# Antibody variants against a Dorea formicigenerans RCK domain protein

The target is the RCK C-terminal domain-containing protein from Dorea formicigenerans.

Target sequence (residues named without a prefix): METSDLKNTDIKEIAEVFVDKRYAGKTVGEMEETQQITIFLVLRDDLSVLPQKNTILKLNDIIIIREPDL

Starting antibody Fv (prefixes H: for heavy and L: for light, each chain numbered sequentially): VH: QVQLVQSGAEVKKPGASVKVSCKASGYTFIEDLPHWVRQAPGQGLEWMGRIFVLLGYIPYAPRLQDRVTMTRDTSTSTVYMELSSLRSEDTAVYYCARLINGGDPRSYWGQGTTVTVSS VL: DVVMTQSPLSLPVTLGQPASISCKSSQSLVSSFGSYNLNWFQQRPGQSPRRLIYEASNRVSGVPDRFSGSGSGTDFTLKISRVEAEDVGVYYCMQGWDILYTFGQGTRLEIK

In silico complex, binder last:
Amino acid sequence: METSDLKNTDIKEIAEVFVDKRYAGKTVGEMEETQQITIFLVLRDDLSVLPQKNTILKLNDIIIIREPDL
Amino acid sequence: QVQLVQSGAEVKKPGASVKVSCKASGYTFIEDLPHWVRQAPGQGLEWMGRIFVLLGYIPYAPRLQDRVTMTRDTSTSTVYMELSSLRSEDTAVYYCARLINGGDPRSYWGQGTTVTVSS
Amino acid sequence: DVVMTQSPLSLPVTLGQPASISCKSSQSLVSSFGSYNLNWFQQRPGQSPRRLIYEASNRVSGVPDRFSGSGSGTDFTLKISRVEAEDVGVYYCMQGWDILYTFGQGTRLEIK
């Protein structure tokens, strides 16, 4: 993930999303492919983590994403 | 024990600038996402912006983006909010806050910094 | 900008009776995942705010179970099943759907 992808002008496409039981246990790579999103950051237990493709999402994680264009 | 300690009260004239500091302790600052929120006397809460400390990304409230600058100093675990071209309606208590997301999301607030803008 | 509109702005309530506060957003808060990131805060007189509810319906630990949140889309509600004297204060909804947070204007709850 590149920090240059997070610009003030891109704010409308950026969302903060809770990981519930539907998505817990999936990898970042799986989520990015199946949901057509980019995951910039994982917030877990008051810590922010730069995701890798194989990072496994846990229940009650928060992810900072770029939503797909429609 | 999470603590957010802010700089002291300020009195300013219209047209000036103010810079408020917020020093964090009791947690890993680089991984933090601090926010700034203000509250004018007898008014509601107004969100001003947040700092993604790890990413260096600093989204601002659109109404304030032309006058507010937020910065971080990881060596001192301190965030700053600077508001320029002050007006009387900027009189408020300014809070830094840790609005935790993920897990059991509690909130931690600094003690507040009163900024008074008077002619 | 997402505008959050609360009603009522002033809510006098008899002790022991239920209270209900509405919060409406200017646009749907649902992400492509169905997440809302809708929060309720309480600010008691002279105190800093505290979060009561996150993700529309989840209580923060230590918040009494008489508080509950519900809603979806643009319409959200905070309910207090039996108002107690300590519940006096101003209640704010806050959205964080697009990383730009916005508070509602607040609802002042008073005991009549």

All structures and binding effects here are predicted by computation, and none is measured.

1. What is the predicted binding outcome of methionine in place of L:Ile99? Result: a reduction, so the starting design remains the current lead. In CDR-L3, the isoleucine rests against the target's Ile14 and Ile64. The variant cannot be placed reliably, but a stiff, branched side chain may fit this nonpolar strand surface better than a long, flexible one.

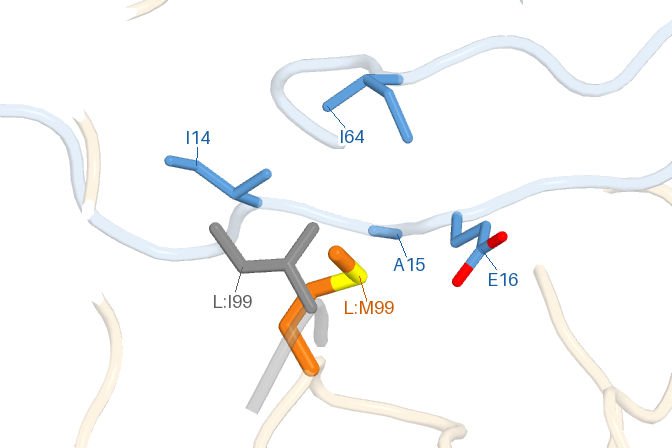
Methionine (new, orange) in place of L:Ile99 (old, gray), with target Ile14, Ala15, Glu16 and Ile64 in blue. These views use one predicted model apiece and draw its polar contacts as dashes; the text follows the consensus of the predictions, so the two can differ.

2. Is the variant with aspartate in place of H:Arg50 and valine in place of H:Tyr57 an upgrade or a downgrade? Result: a predicted downgrade, and neither is kept. In CDR-H2, the arginine forms a salt bridge with Glu16, and the tyrosine lies against Leu6 and Lys7. The new contacts are uncertain, so charge reversal and loss of the ring cannot be weighed separately.

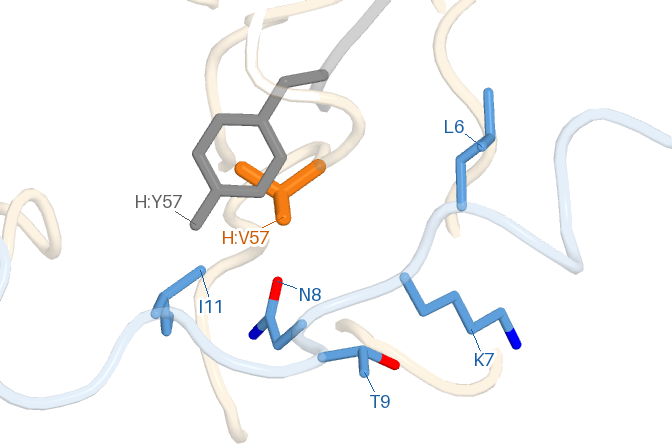
Valine in place of H:Tyr57, with target Leu6, Lys7 and Ile11.

3. Does aspartate in place of L:Phe33, with leucine in place of L:Trp97, damage binding? Result: it does; predicted binding suffers, and the current lead stands. The CDR-L1 phenylalanine occupies a largely nonpolar pocket of Val17, Tyr23, Met31, Gln35, Ile37 and Ile65, while the CDR-L3 tryptophan hydrogen-bonds to Glu16, backbone to backbone. No dependable structure emerges, though burying a charge in that pocket is plausibly costly.

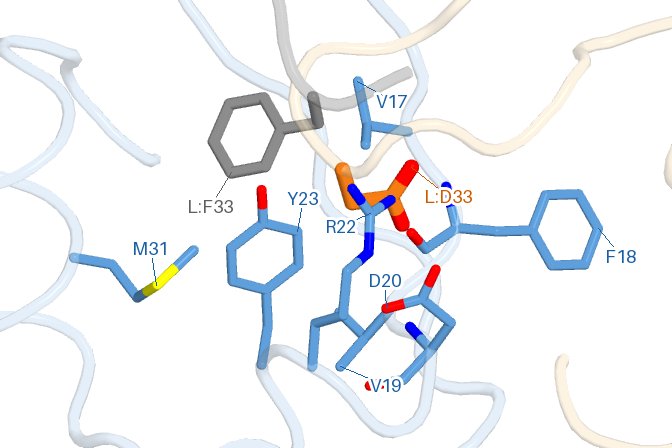
Aspartate in place of L:Phe33, overlaid on the earlier pose, with target Val17, Tyr23 and Met31.

4. Would you expect arginine in place of H:Pro59, tyrosine in place of L:Phe33 and phenylalanine in place of L:Ser35 to help engagement? Result: no, they are predicted to hinder it greatly, and all are dropped. The proline only grazes Ile11, whereas the serine contacts Val17 and hydrogen-bonds to the Phe18 backbone beside the L:Phe33 pocket. Extra bulk might crowd CDR-L1, but the variant's placement is too uncertain to tell.

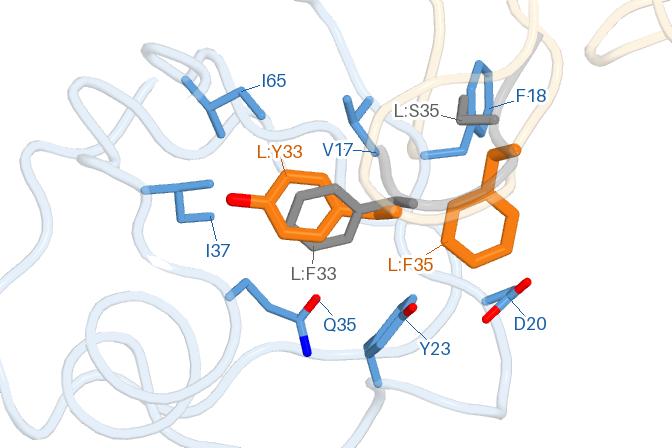
Tyrosine in place of L:Phe33 and phenylalanine in place of L:Ser35, overlaid on the earlier pose, with target Val17, Phe18 and Tyr23.

5. What is the outcome of methionine in place of H:Gly56 and isoleucine in place of L:Glu55? Result: a predicted improvement, and both enter the current lead. H:56 makes no lasting target contact in either form. L:55, in CDR-L2, meets Phe18 before and after, and isoleucine plausibly suits that ring better than a carboxylate does. Elsewhere, CDR-H2 gains contacts with Phe40, Leu41 and Ser48 while CDR-H3 and L:Ser35 lose some. Neither replacement can take sole credit.

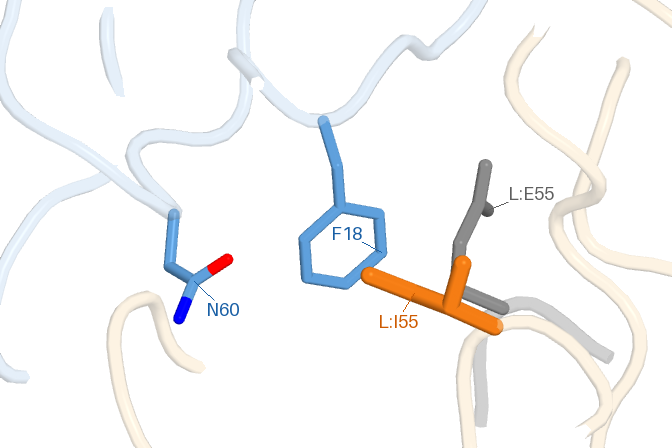
Isoleucine in place of L:Glu55, with target Phe18 and Asn60.

6. Is histidine in place of L:Trp97, with phenylalanine in place of L:Ile99, an upgrade or a downgrade? Result: a large predicted downgrade, so both are discarded. The tryptophan's backbone bonds to Glu16, and the isoleucine now nestles among Ile11, Ile14 and Ile64. The new arrangement is unresolved; an aromatic ring may be the wrong shape for that aliphatic cluster.

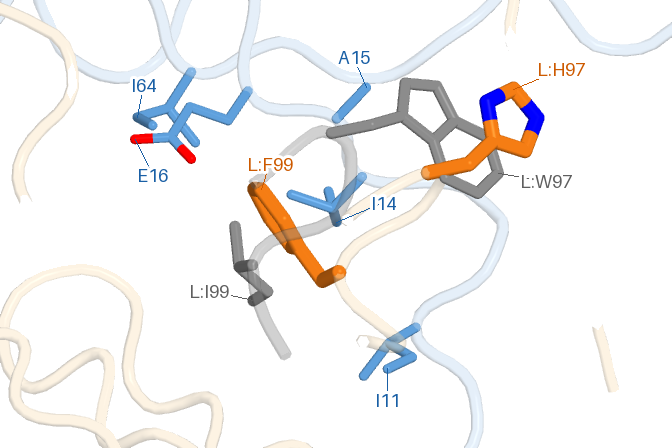
Phenylalanine in place of L:Ile99 and histidine in place of L:Trp97, with target Ile11, Ile14, Glu16 and Ile64.

7. Does aspartate in place of L:Phe33, on its own, damage binding? Result: it does; computed binding suffers badly, and the current lead stays. This step isolates the residue filling the pocket around Val17, Tyr23 and Ile65. Although the variant has no reliable placement, the likely cost is lost nonpolar contact plus the penalty of stripping water from a carboxylate.

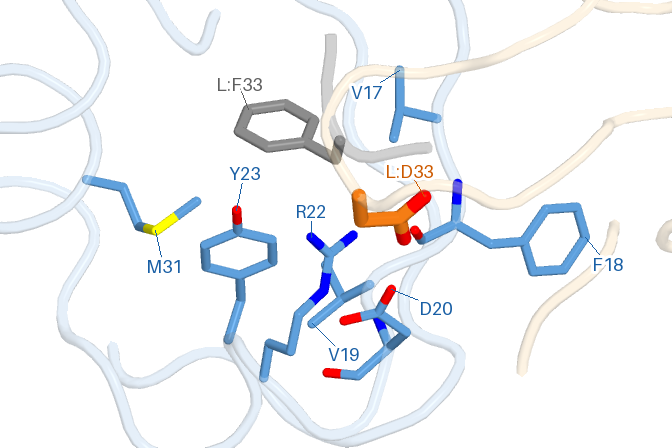
Aspartate in place of L:Phe33, overlaid on the earlier pose, with target Val17, Arg22, Tyr23 and Met31.

8. Would you expect arginine in place of L:Ser31 to help engagement? Result: yes, it is predicted to help, and it joins the current lead. The CDR-L1 serine only brushes Val17 and Glu67. Arginine forms a salt bridge with Glu67, lies against Ala15 and hydrogen-bonds to the backbones of Lys12 and Ile14, so reach and positive charge probably both count. Nearby, the L:Ser32 backbone gains a bond to Glu67, while L:Trp97 trades its Glu16 bond for contact with Lys12.

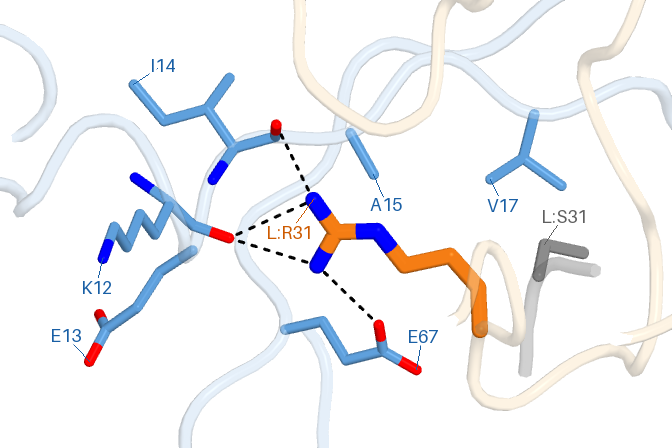
Arginine in place of L:Ser31, with target Lys12, Ile14, Ala15 and Glu67.

9. What is the outcome of alanine in place of H:Thr28, isoleucine in place of H:Leu54 and glutamate in place of L:Tyr101? Result: a reduction in predicted binding, and none is kept. H:28 stays peripheral. At H:54, isoleucine retains Ser48 and Leu50 but loses Leu41 and Val49. At L:101, a hydrogen bond to Glu16 gives way to a negative charge beside that acid. Poorer packing and repulsion could both contribute.

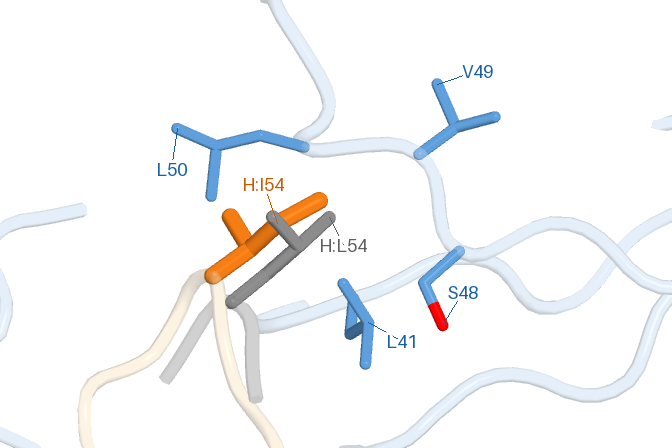
Isoleucine in place of H:Leu54, with target Leu41, Ser48, Val49 and Leu50.

10. Is leucine in place of L:Ser35, with tyrosine in place of L:Trp97, an upgrade or a downgrade? Result: neither; the prediction is a sideways move, and the current lead stands. Leucine reaches Asp20, whereas serine merely skimmed Phe18. Tyrosine gives up tryptophan's Lys12 contact for a faint touch on Ala15 and Glu16, and L:Arg31 loses its bonds to the target backbone. Gains and losses may cancel.

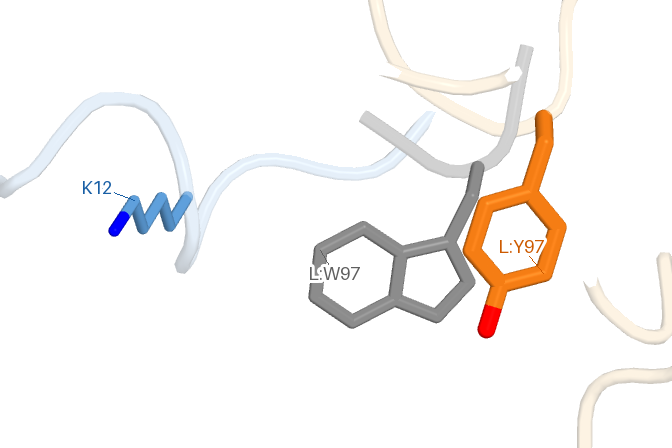
Tyrosine in place of L:Trp97, with target Lys12.

11. Do aspartate in place of L:Arg31, glycine in place of L:Phe33 and tryptophan in place of L:Tyr101 damage binding? Result: they do; modelled binding suffers severely, and all are dropped. The new contacts are unknown, but the replacements remove Glu67's positive partner, the ring filling the Tyr23 pocket and the tyrosine that bonds to Glu16. Any of these could matter.

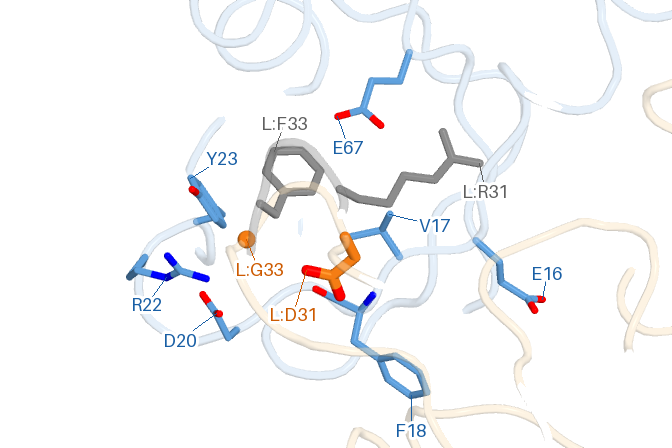
Glycine in place of L:Phe33 and aspartate in place of L:Arg31, overlaid on the earlier pose, with target Val17, Tyr23 and Glu67.

12. Would you expect leucine in place of H:Ile100, isoleucine in place of L:Phe33 and serine in place of L:Asp98 to help? Result: yes, predicted engagement improves, and all three enter the current lead. L:Ile33 keeps Val17, Tyr23, Gln35 and Ile65, loses Met31 and Ile37, and shifts its backbone bond from Arg22 to Glu67. In CDR-H3, leucine only grazes Glu16 and Ile62, where isoleucine pressed against both and Phe18. L:98 stays marginal. These thinner contacts do not explain the gain, though elsewhere H:Glu31 settles against Leu47 and Ser48, and L:Asn37 bonds to the Glu16 backbone.

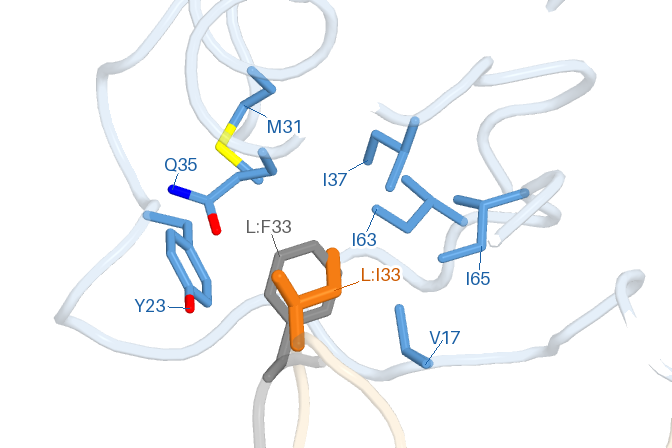
Isoleucine in place of L:Phe33, with target Val17, Tyr23, Gln35 and Ile65.

13. What is the outcome of lysine in place of H:Gly103, glycine in place of L:Trp97 and valine in place of L:Ile99? Result: a large reduction in predicted binding, so none is kept. Lysine loses glycine's backbone bond to Asn60 and only brushes Asp45. Valine holds Ile11 and Ile14 but misses Ala15. L:Gly97 gains a backbone bond to Glu16, yet removing tryptophan, despite its light target contact, may loosen CDR-L3. L:Tyr54 also leaves Phe18, and no single cause stands out.

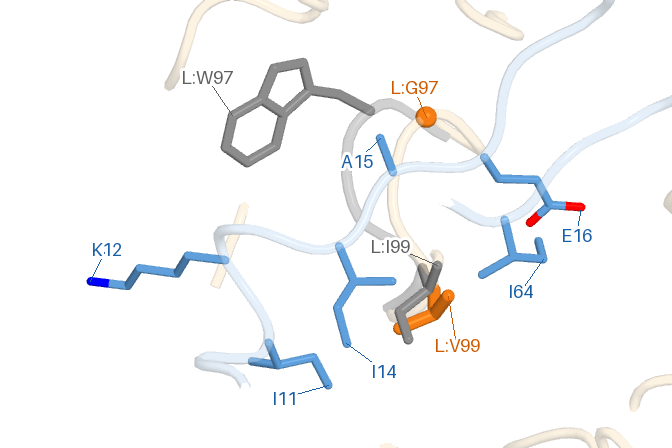
Valine in place of L:Ile99 and glycine in place of L:Trp97, with target Ile11, Ile14, Ala15 and Glu16.

14. Is glutamate in place of H:Arg50, with isoleucine in place of H:Leu100, an upgrade or a downgrade? Result: neither; predicted binding is about level, and the current lead stays. H:50 loses its Glu16 salt bridge and has no steady target partner, while isoleucine makes firmer contact than leucine, against Glu16 and Leu43. Either the bridge is dispensable or new contacts offset its loss.

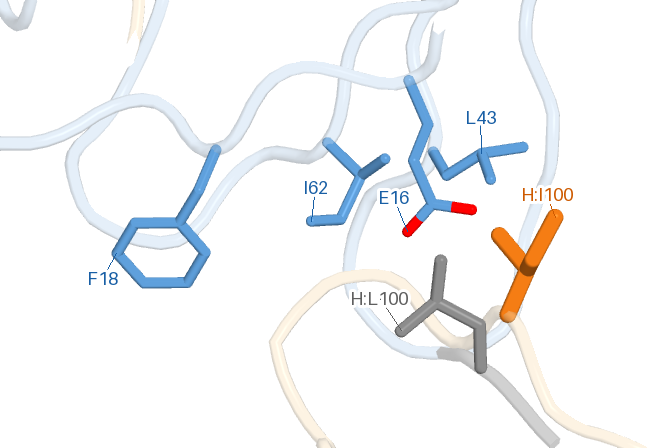
Isoleucine in place of H:Leu100, with target Glu16, Phe18, Leu43 and Ile62.

15. Do tyrosine in place of H:Leu100, leucine in place of H:Gly102 and threonine in place of H:Gly103 damage binding? Result: they don't; computed binding is stable, though they are not carried forward. The glycines' backbone bonds to Asp45 and Asn60 disappear. Instead, tyrosine leans on Ile62 and the new leucine covers Phe18, Asn60 and Ile62, while threonine skims Asp45. CDR-H3 seems to trade hydrogen bonds for packing about evenly.

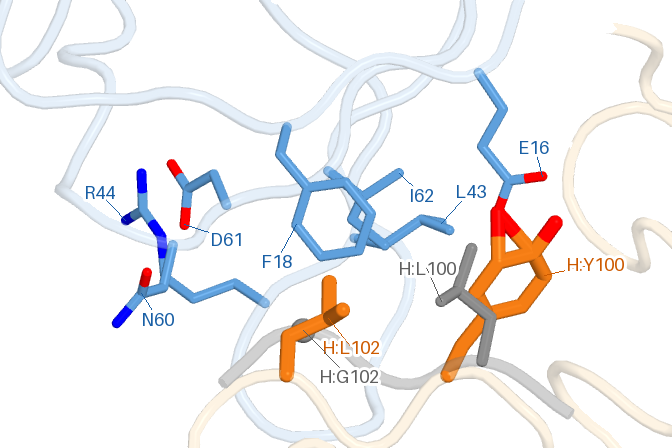
Leucine in place of H:Gly102 and tyrosine in place of H:Leu100, with target Phe18, Asn60 and Ile62.

16. Would you expect serine in place of H:Gly102 to help? Result: no, predicted engagement seems unaffected, and glycine stays. Serine preserves the Asp45 backbone bond, adds a bond to the Asp46 backbone and contacts Leu43, Arg44 and Ile62. However, H:Gly103 loses its bond to Asn60 and L:Arg31 its bond to Lys12, which may offset the local gains.

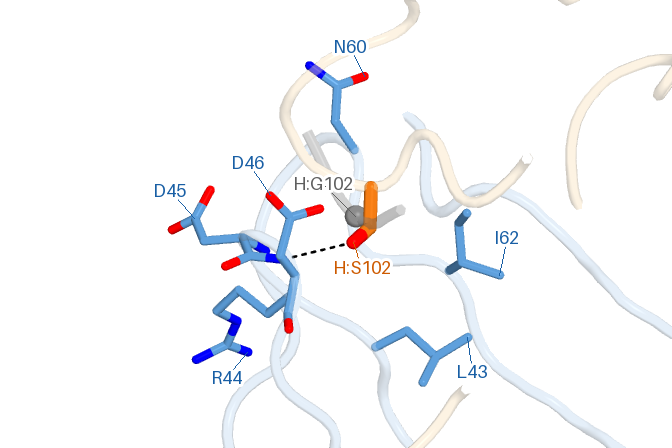
Serine in place of H:Gly102, with target Leu43, Arg44, Asp45, Asp46 and Ile62.

17. What is the outcome of valine in place of H:Leu54, asparagine in place of L:Arg31 and tryptophan in place of L:Ile33? Result: a reduction in predicted binding, and the current lead stands. Valine keeps Leu41 and Leu50 but loses Ser48 and Val49. Asparagine contacts Val17, without arginine's Glu67 salt bridge or bonds to the target backbone. Tryptophan newly reaches Val19, Met31, Ile37 and Ile63 while leaving Gln35 and Ile65; any benefit from that appears insufficient.

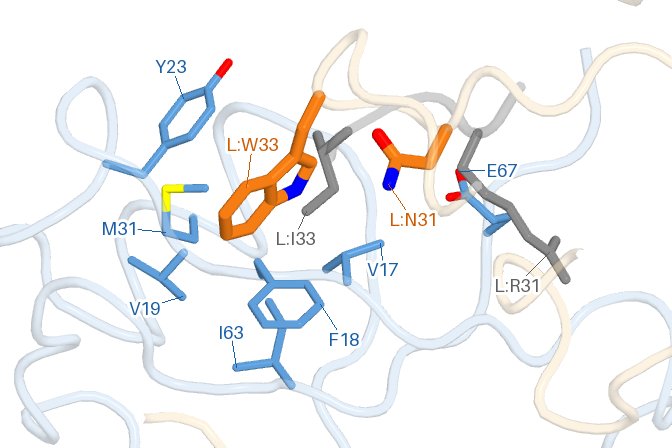
Tryptophan in place of L:Ile33 and asparagine in place of L:Arg31, with target Val17, Tyr23, Met31 and Glu67.

The best design overall comes from step 12 and carries H:Met56, H:Leu100, L:Arg31, L:Ile33, L:Ile55 and L:Ser98. It ranks far above the start in predicted binding, with moderate confidence in its modelled interface.

Its sequence: VH: QVQLVQSGAEVKKPGASVKVSCKASGYTFIEDLPHWVRQAPGQGLEWMGRIFVLLMYIPYAPRLQDRVTMTRDTSTSTVYMELSSLRSEDTAVYYCARLLNGGDPRSYWGQGTTVTVSS VL: DVVMTQSPLSLPVTLGQPASISCKSSQSLVRSIGSYNLNWFQQRPGQSPRRLIYIASNRVSGVPDRFSGSGSGTDFTLKISRVEAEDVGVYYCMQGWSILYTFGQGTRLEIK

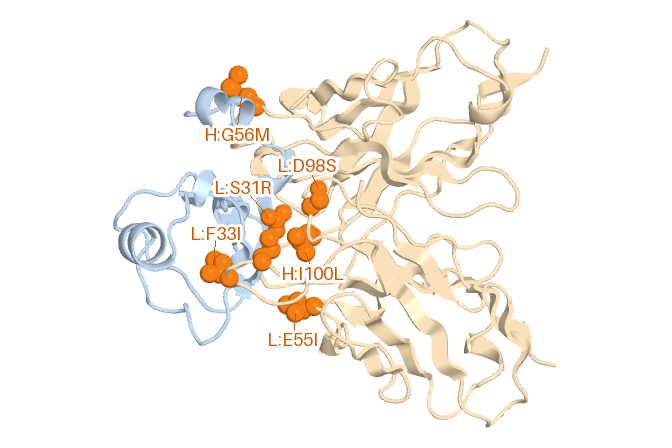
The whole final complex, with the target pale blue, the binder pale orange and side chains that differ from the start as orange spheres.

Against this target, the predictions favor nonpolar anchors bordered by polar contacts. Single replacements give the clearest evidence: arginine at L:31 to reach Glu67 and the nearby backbone, a hydrophobic residue at L:33 for the Val17, Tyr23 and Ile65 pocket, and isoleucine over methionine at L:99 beside Ile14. Combined replacements suggest, less firmly, isoleucine at L:55 against Phe18, leucine at H:54 across Leu41 and Ser48 to Leu50, and tyrosine at L:101 to bond with Glu16.

The predictions disfavor aspartate at L:33 most clearly. Variants with an acid at L:31 or L:101, or with another side chain at H:54 or L:99, also rank lower, though mostly alongside other changes. H:100 and H:102 tolerate several side chains, but extra contacts there bring no clear predicted gain.